# Fitting a minibinder to a basic, loop-rich site on ribonuclease Z

This site on ribonuclease Z from Lachnospiraceae is built mostly from loops and is crowded with arginine and lysine. Such a surface is comfortable in water, so a binder must replace the hydration of the charges and backbone groups it covers while making use of a few aromatic side chains.

The target sequence, possibly a single domain of the enzyme: MKIIVCIDDKNGMMFNHRRQSKDREVRRDMLSYIGHHRLWMNEYSRKQFEAVPKDAQIEVNENFPAFAGDDDYCFIENSIYLLNKNLITEIVIYHWNRIYPSDTKFELDLSEWNLVSQNQFRGFSHEKITREVWKK

The starting design, a helical minibinder of 89 residues: GLNMTIEEFAEYLVAERGQEVRFAVKRGLNDKKEIKELMLEFLGTDEFSEVVKSKGLKTEQEIVEYFYELYQIAKKIVLEEMAEEEENQ

In silico complex, binder last:
């Protein structure tokens, strides 16, 4: 499976059971990047995707990592610590380029991974968003 | 939060989305339609709809004017915070 996460400058993901932030330009970039690949998420994450392309393949399940195929994307706003990390072949990281309150962090050692692309764009409510793509 | 005054609501937004409000202020955001879209982004559809209902906003014009006023109060708070930070440098 392939994963998509959003993190702050201290690898934070959530605070008090809520995402640190969201931005419509991140959602647009994500849907453009994954193209026709299936995108898995939970209901909490799904609620932020309101105006999606007609051909977008969004799948909603509260246990979605168990159902994602090898070429599917999983949008994960909370912790990845329960994932089988050996099944991950691609990591897409959106950086907020800010520091938010956090009690949940992105905890994956990327030292064995290769940064294969990096793109920056202006968000709707964020001055700079950086998308990184990591592969083994 | 549906029984918050508009001032209390602005304080809540600055507490939750202060960095995003500062960015909007610094880039000179003043377009009423774009301000409404920003508030929709901050709240999400469900909470946005609940505010519209609870405040008795019946028309697009009323919705736009309410969120414009909310943004102006939040902007004032952020500008005061930025001015205070400048004084303490």
């Amino acid at each position: 499976m392939k994963i998509i996460v959003c993190i702050d400058d201290k690898n934070g993901m959530m605070f008090n059971h809520r995402r640190q932030s969201k931005d419509r330009e991140v959602r647009r970039d994500m849907l453009s990047y994954i193209g026709h690949h299936r995108l898995w998420m939970n209901e909490y994450s799904r609620k932020q995707f309101e105006a999606v392309p007609k051909d977008a393949q969004i799948e909603v399940n509260e246990n979605f990592p168990a159902f994602a195929g090898d070429d599917d994307y999983c949008f994960i706003e909370n912790s990845i610590y329960l994932l089988n990390k050996n099944l991950i072949t691609e990591i897409v990281i959106y950086h907020w380029n800010r520091i938010y309150p956090s009690d949940t962090k992105f905890e994956l050692d990327l030292s064995e991974w290769n940064l294969v692309s990096q793109n920056q764009f202006r968000g709707f409510s964020h001055e700079k968003i950086t998308r990184e793509v990591w592969k083994k | 939060g549906l029984n918050m005054t508009i001032e209390e609501f602005a304080e809540y937004l600055v507490a939750e989305r202060g960095q995003e409000v500062r960015f909007a202020v610094k880039r000179g955001l003043n377009d009423k339609k774009e301000i409404k879209e920003l508030m929709l982004e901050f709240l999400g559809t469900d909470e946005f709809s609940e505010v519209v209902k609870s405040k008795g906003l019946k028309t697009e014009q009323e919705i736009v004017e309410y969120f414009y006023e909310l943004y102006q109060i939040a902007k004032k708070i952020v500008l005061e915070e930025m001015a205070e930070e400048e004084e303490n440098q």

All structures and outcomes here were predicted by computation, and none was measured. Residues belong to the binder unless identified as the target's.

At the start, helix 1 placed E20 against target R98 and Y100, and F23 against target S125, H126 and E127. On helix 2, L38 rested on target F124, while E41 formed salt bridges with target K22 and R27.

## Trial 1: R17->K

Predicted binding was improved by R17->K. On helix 1, the arginine had only grazed target Q20, and the lysine found no lasting partner. Elsewhere, E41 gained a hydrogen bond to the backbone of target R24, binder R27 lost an unfavorable approach to target R122, and Y12 lost its hydrogen bond to target R18. The benefit may therefore have been indirect. K17 was carried forward.

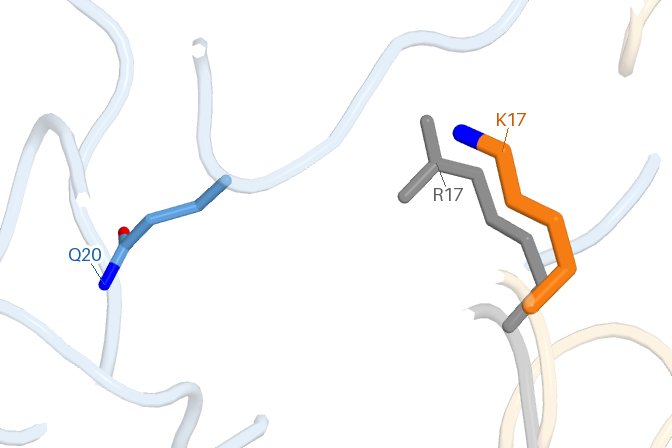
R17->K near target Q20, with the old side chain gray, the new one orange and target residues blue. The close-ups each come from a single predicted structure, whose polar contacts are dashed; some don't hold up in repeat predictions, and the text doesn't count them.

## Trial 2: L40->N / F42->L

With these helix 2 edits, the modelled interaction got stronger. L40 had made no persistent contact, whereas N40 formed a backbone hydrogen bond with target K22 and a hydrogen bond to target E50. Position 42 stayed marginal, and E34 gained a salt bridge to target R24. An amide plausibly suited these charged neighbors better than leucine, although either edit could have been responsible. Both were kept.

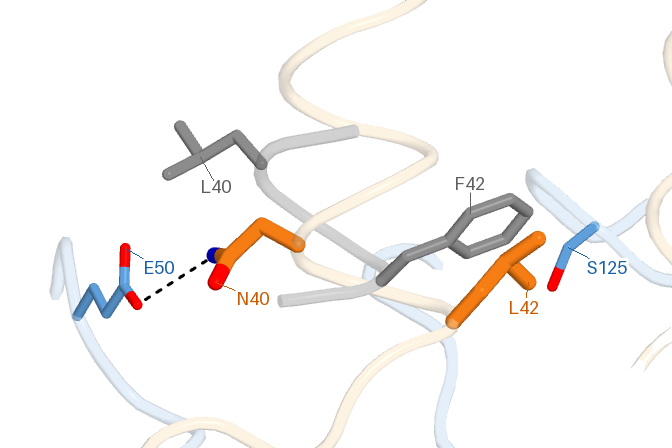
L40->N / F42->L with target E50 and S125.

## Trial 3: E37->D

Shortening this helix 2 acid left predicted binding essentially unchanged. Aspartate lay against target F124, as glutamate had, and added a salt bridge to target R24. Surface ion pairs often barely repay the cost of shedding water, which may explain the result. The edit was not adopted.

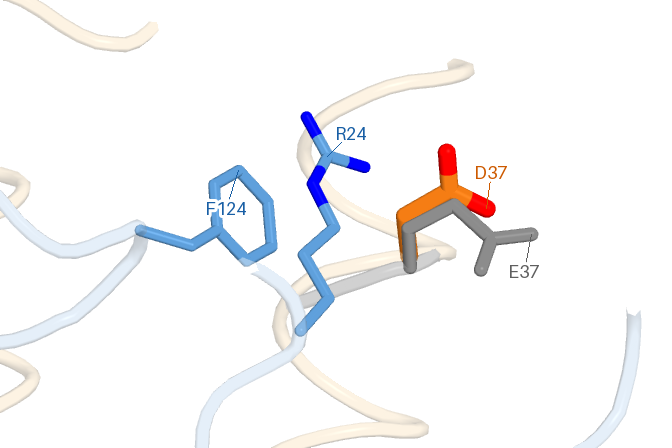
E37->D with target R24 and F124.

## Trial 4: Q19->E / N40->L / E87->K

Computed binding went down sharply, and these edits were dropped. Position 19 still leaned on target R98, and position 87 on helix 4 stayed out of contact. Restoring leucine at 40 removed the hydrogen bonds to target K22 and E50, and E34 lost its bridge to target R24. That made N40->L the likeliest cause, though it was not tested alone.

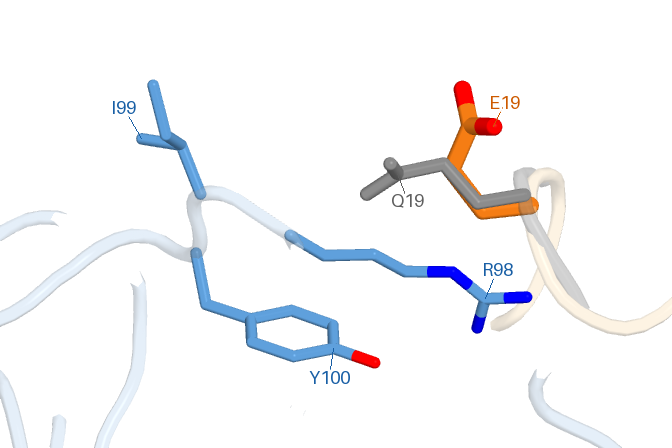
Q19->E with target R98, I99 and Y100.

## Trial 5: E41->W

The predicted effect of E41->W was strongly negative. The glutamate had paired with target K22 and R27, accepted a hydrogen bond from the backbone of target R24, and nestled against target D23 and F124. The variant could not be placed reliably. A bulky, neutral indole probably matched neither the space nor the charge there, and E41 stayed.

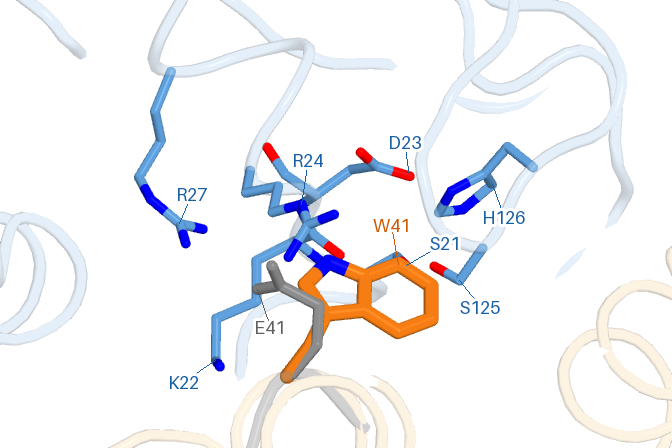
E41->W laid onto the earlier design's pose, among target residues including K22, D23, R24 and R27.

## Trial 6: E16->F / T45->D / E81->Q

This combination was level by the score with the best design so far. On helix 3, threonine had only skimmed the target, while aspartate formed a salt bridge with target K22 and lay against target K47. Positions 16 and 81 stayed unengaged. Possibly offsetting the gain, N40 lost its bond to target E50, and E41 came near the like charge of target D23. Nothing was kept.

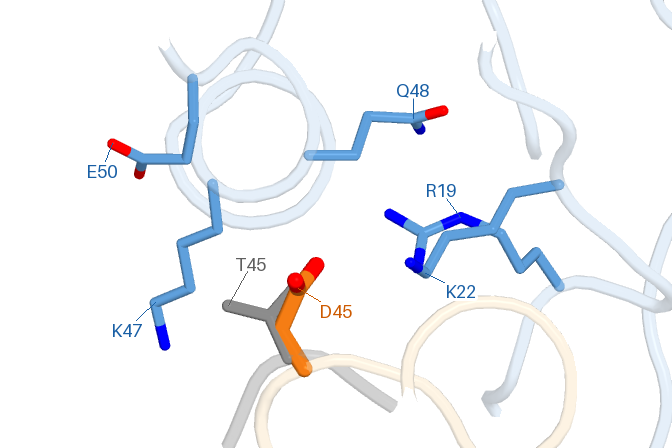
T45->D with target R19, K22, K47, Q48 and E50.

## Trial 7: F23->E / E34->D / N40->K

The modelled interaction got much weaker, and the variant was discarded. F23 had covered the target loop from R122 to E127, E34 had paired with target R24, and N40 had bonded to target K22 and E50. No dependable complex emerged to show what replaced these contacts. Losing the ring's broad surface was a plausible cause, but the other edits may have contributed.

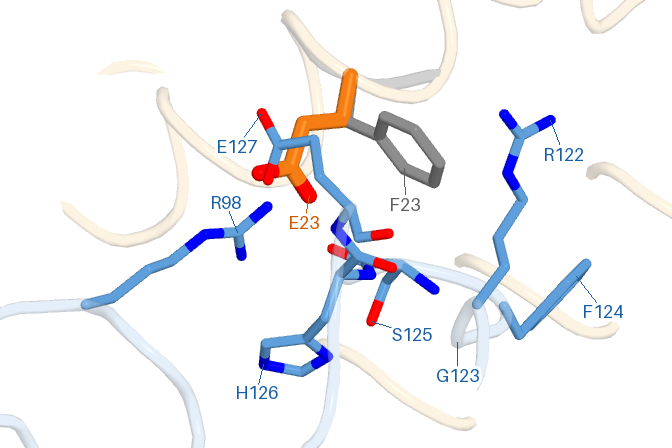
F23->E overlaid on the earlier pose, with target R98 and R122 through E127.

## Trial 8: Q19->E / F23->W / E60->D

Predicted binding was reduced by this set. Tryptophan retained most of the ring's contacts, missing target F124 but hydrogen bonding to the backbone of target G123. E19 added a salt bridge to target R98, and position 60 remained off the interface. However, E41 loosened its hold on target K22, and N40 released target E50. The larger ring may have displaced helix 2. The edits were not retained.

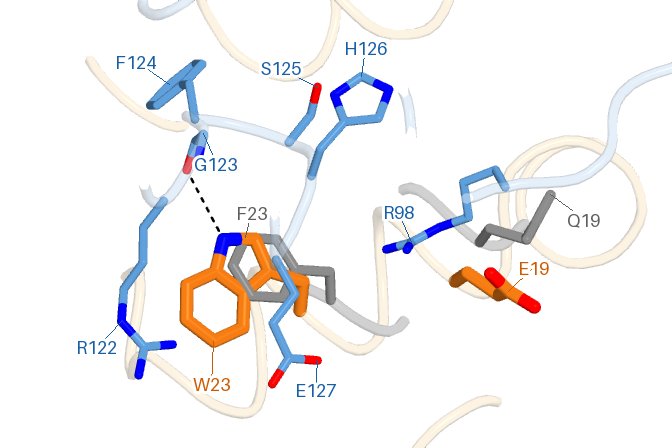
F23->W / Q19->E with target R98 and R122 through E127.

## Trial 9: F23->Y / E41->Q

This pair was far inferior by the score and was rejected. Tyrosine added a hydroxyl to the ring lying on the target's R122 to E127 loop, while glutamine removed the charge facing target K22 and R27. The binder's position became uncertain. A need for an acid at 41 would also fit trial 5, although the hydroxyl could have mattered too.

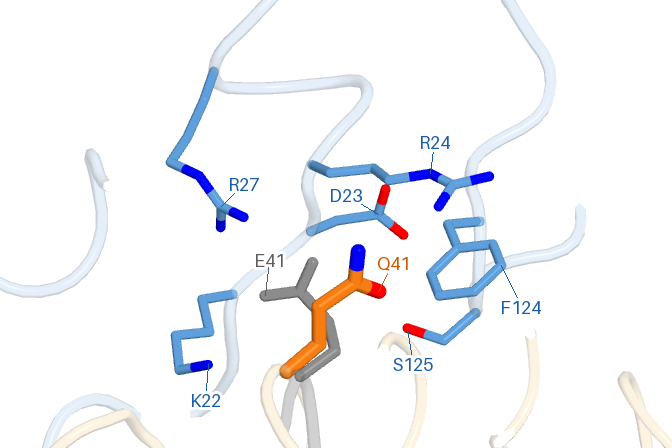
E41->Q laid onto the earlier pose, with target K22, D23, R24, R27, F124 and S125.

## Trial 10: F23->R / E34->W / E37->W

Computed binding fell steeply, so none of these edits survived. Arginine put a positive charge where phenylalanine had touched target R122, and the tryptophans replaced helix 2 acids beside target R24 and F124. No trustworthy arrangement was found, but a bulkier, less acidic face would be expected to suit this basic site poorly.

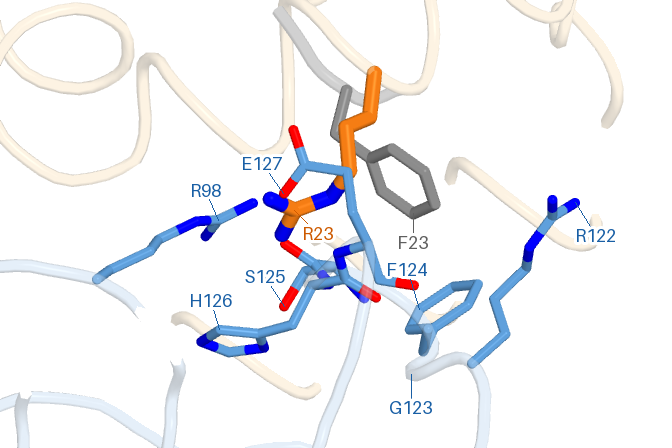
F23->R overlaid on the earlier pose, with target R98 and R122 through E127.

## Trial 11: E34->L

The predicted effect of E34->L was neutral. Leucine gave up the salt bridge to target R24 and merely brushed that residue and target F124. N40 lost its hydrogen bonds, while E20 gained one to target S21 and T45 to target E50. The bridge from position 34 thus seemed dispensable, perhaps because other contacts compensated. E34 remained in place.

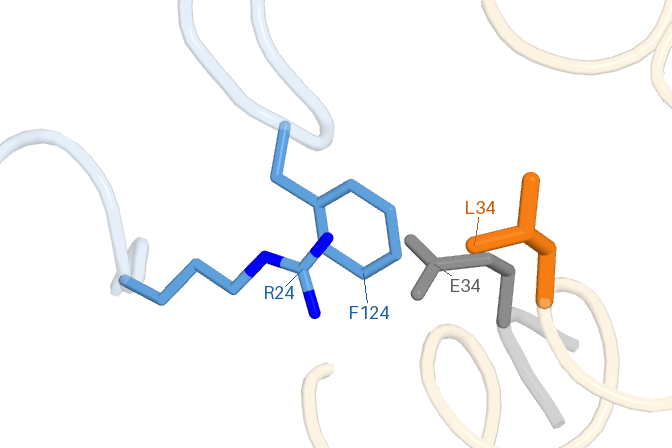
E34->L with target R24 and F124.

## Trial 12: F9->L / T45->D / V78->A

Computed binding went up, and this variant became the best design so far. In place of threonine's glancing contacts, D45 bridged target R19 and K22 and rested on target K47, despite the nearby negative charge of target E50. Positions 9 and 78 did not engage the target. Trial 6 had included D45 without the bridge to target R19 and without a benefit, so the smaller residues at 9 and 78 may have helped the helices settle differently.

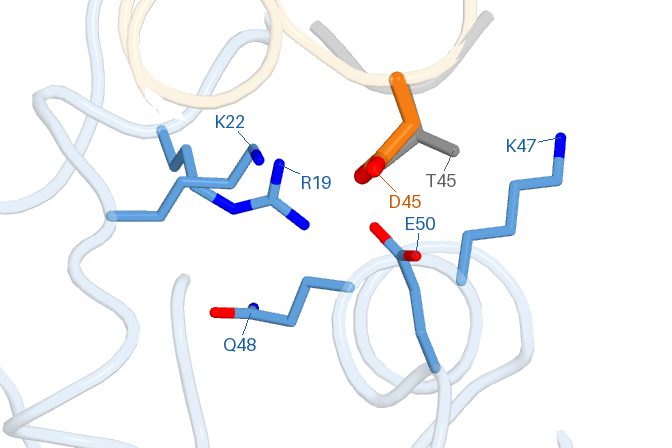
T45->D among target R19, K22, K47, Q48 and E50.

## Trial 13: F23->N / L42->H

Predicted binding was greatly reduced, and the pair was set aside. A small amide replaced the ring spanning target R122 to E127, and histidine replaced a leucine in slight contact with target S125. The complex could no longer be modelled with confidence. Because F23 had made much broader contact, its loss was the more probable cause.

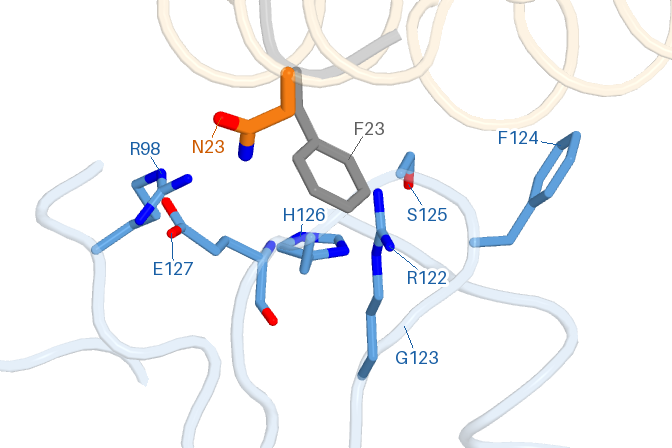
F23->N with target R98 and R122 through E127.

## Trial 14: F23->E / L38->F / L42->R

These edits had a large negative predicted effect and were abandoned. They put charges at nonpolar positions 23 and 42, both near target S125, and enlarged the side chain resting on target F124. No clear binding mode resulted. As in trial 7, a carboxylate at 23 probably sacrificed packing and may have been repelled by target E127.

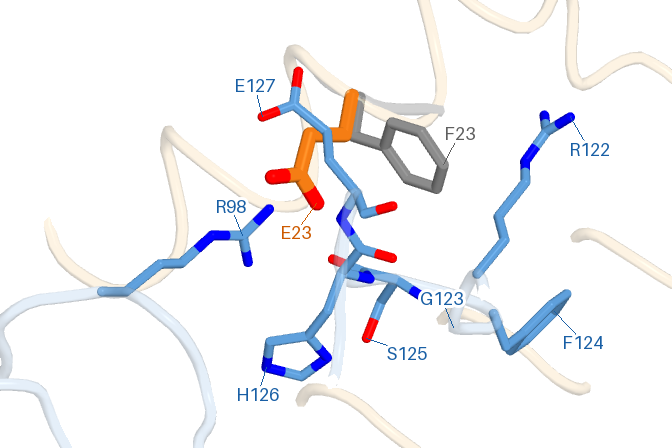
F23->E laid onto the earlier pose, beside target R98 and R122 through E127.

## Trial 15: E20->Q / K26->H / E47->D

The variant was far inferior by the score to the best design so far. Q20 hydrogen bonded to target R98 and S125 but lacked glutamate's packing, its salt bridge to target R98 and its bond to target Y100. H26 lost only a faint contact with target E127, and D47 kept a bridge to target R18 while packing less closely. Neutral hydrogen bonds appeared a poor substitute for the acid at 20, though that edit was not isolated. None was kept.

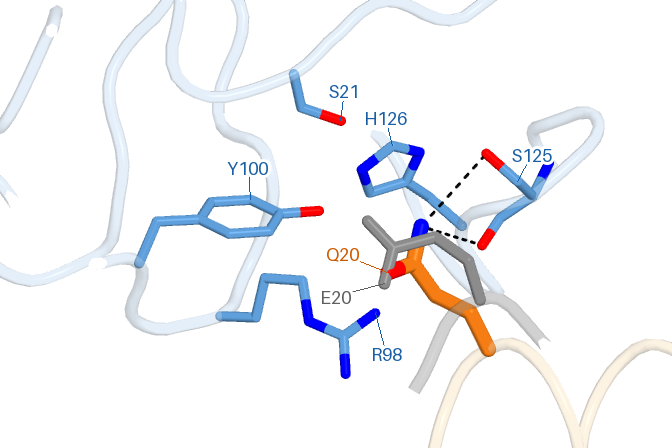
E20->Q with target S21, R98, Y100, S125 and H126.

## Trial 16: K17->Y / E20->W / F23->V

These helix 1 edits made the modelled interaction far weaker and were rejected. K17 had by now been bonding to the backbone of target Q20, with E20 holding target R98 and Y100 and F23 covering the neighboring target loop. The variant had no reliable placement, probably because the acid and the flat ring were removed together.

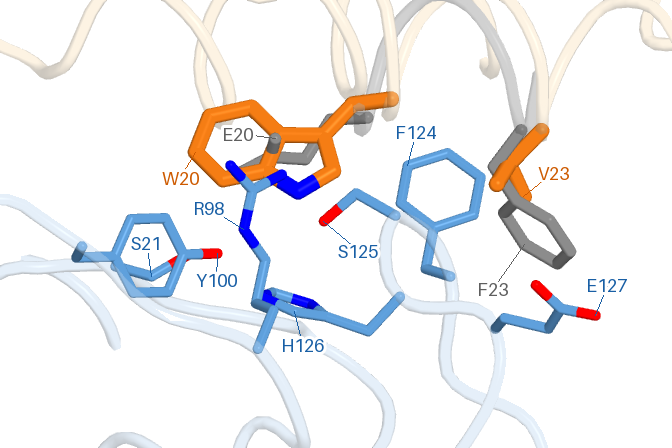
E20->W / F23->V overlaid on the earlier pose, with target S21, R98, Y100 and F124 through E127.

## Trial 17: E16->F / E37->D / S49->E

This set was superior by the score and was carried forward. F16 made a new, faint contact with target P101, D37 preserved glutamate's contacts with target R24 and F124, and position 49 remained unengaged. Elsewhere, E41 gained a hydrogen bond to the backbone of target D23, and D45 settled against target Q48. Both E16->F and E37->D had appeared in neutral trials, and the contacts did not reveal which edit mattered here.

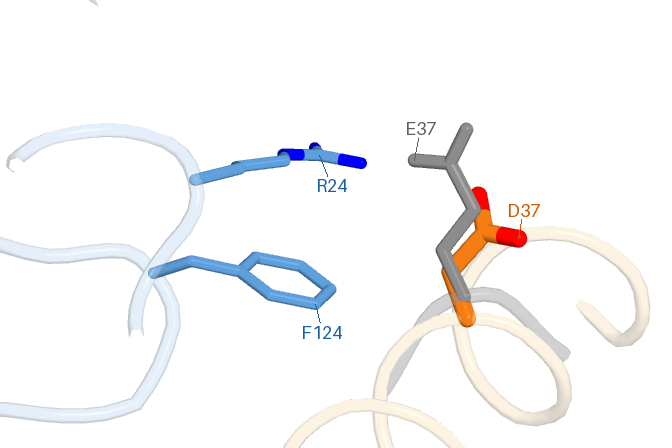
E37->D beside target R24 and F124.

## Trial 18: Q19->E / V25->I / E87->K

Computed binding held about steady, and the edits were not adopted. E19 lay against target R98 as glutamine had, without a salt bridge, while positions 25 and 87 had no regular target partner. This tolerance of Q19->E and E87->K supported the suspicion that N40->L had caused the loss in trial 4.

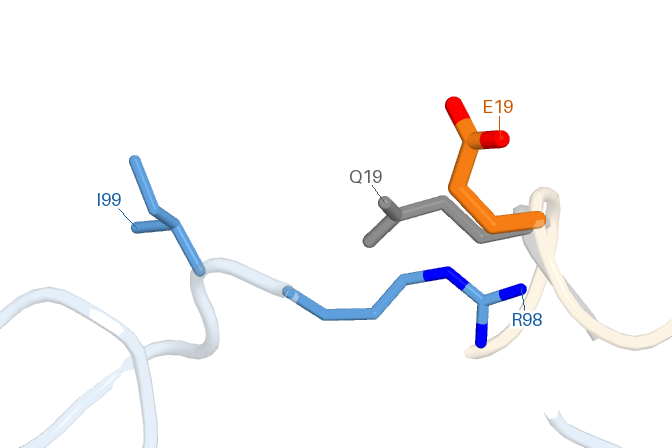
Q19->E with target R98 and I99.

## Trial 19: E34->D / E41->W / G44->Y

Predicted binding was severely reduced, and the variant was discarded. The edits shortened the acid paired with target R24, removed the one bridging target K22 and R27, and put a ring on a loop glycine near target K22. No credible complex was obtained. E41->W alone had been similarly damaging and could account for the result.

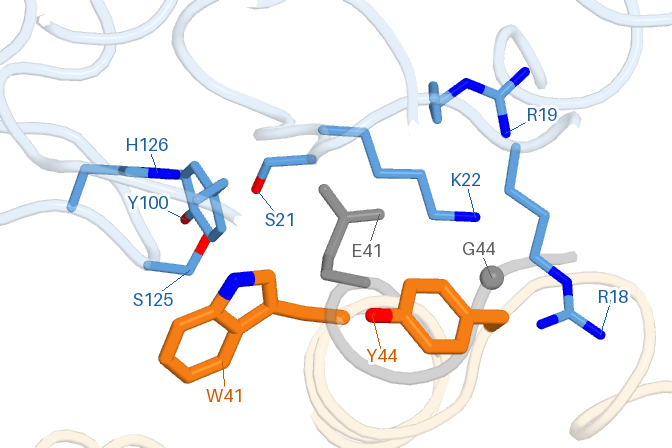
E41->W / G44->Y with target R18, R19, S21, K22, Y100, S125 and H126.

## The final design

The best design overall came from trial 17 and carried F9->L / E16->F / R17->K / E37->D / L40->N / F42->L / T45->D / S49->E / V78->A. Its predicted binding was greatly improved over the start, and its interface was modelled with confidence.

Its sequence: GLNMTIEELAEYLVAFKGQEVRFAVKRGLNDKKEIKDLMNELLGDDEFEEVVKSKGLKTEQEIVEYFYELYQIAKKIALEEMAEEEENQ

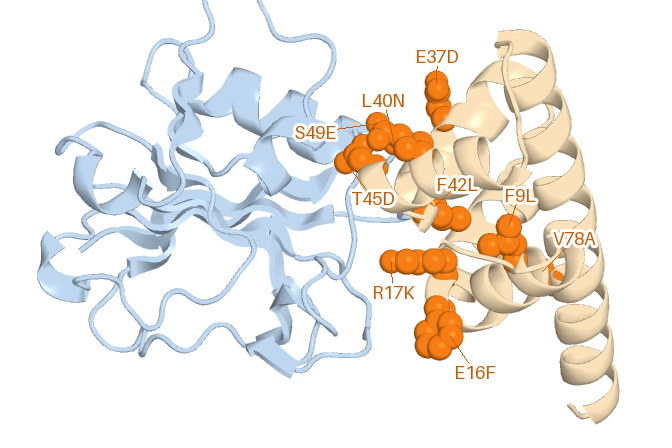
The whole final complex, with the target pale blue, the binder pale orange and side chains that differ from the start as orange spheres.

## What this target wants from a binder

The predictions favored acids that combine salt bridges with hydrogen bonds and close packing. The clearest case was E41, which met target K22 and R27 and the backbone of target D23 and R24. E20 appeared to play a similar part at target R98 and Y100. They also favored phenylalanine at 23, against the target's R122 to E127 loop. Every variant that replaced it fared worse, although each carried other edits.

Around this core, the favored design had leucine at 38 on target F124, asparagine at 40 bonding to target K22, and helix 3 acids at 45, 46 and 47 facing target R18, R19, K22 and K47. Positions 19, 34 and 37 tolerated some change.

The models argued against neutral or bulky replacements at 20 and 41, small or charged residues at 23, and probably leucine at 40. An extra salt bridge did not reliably improve predicted binding, so a new contact is best judged alongside what happens to the rest of the interface.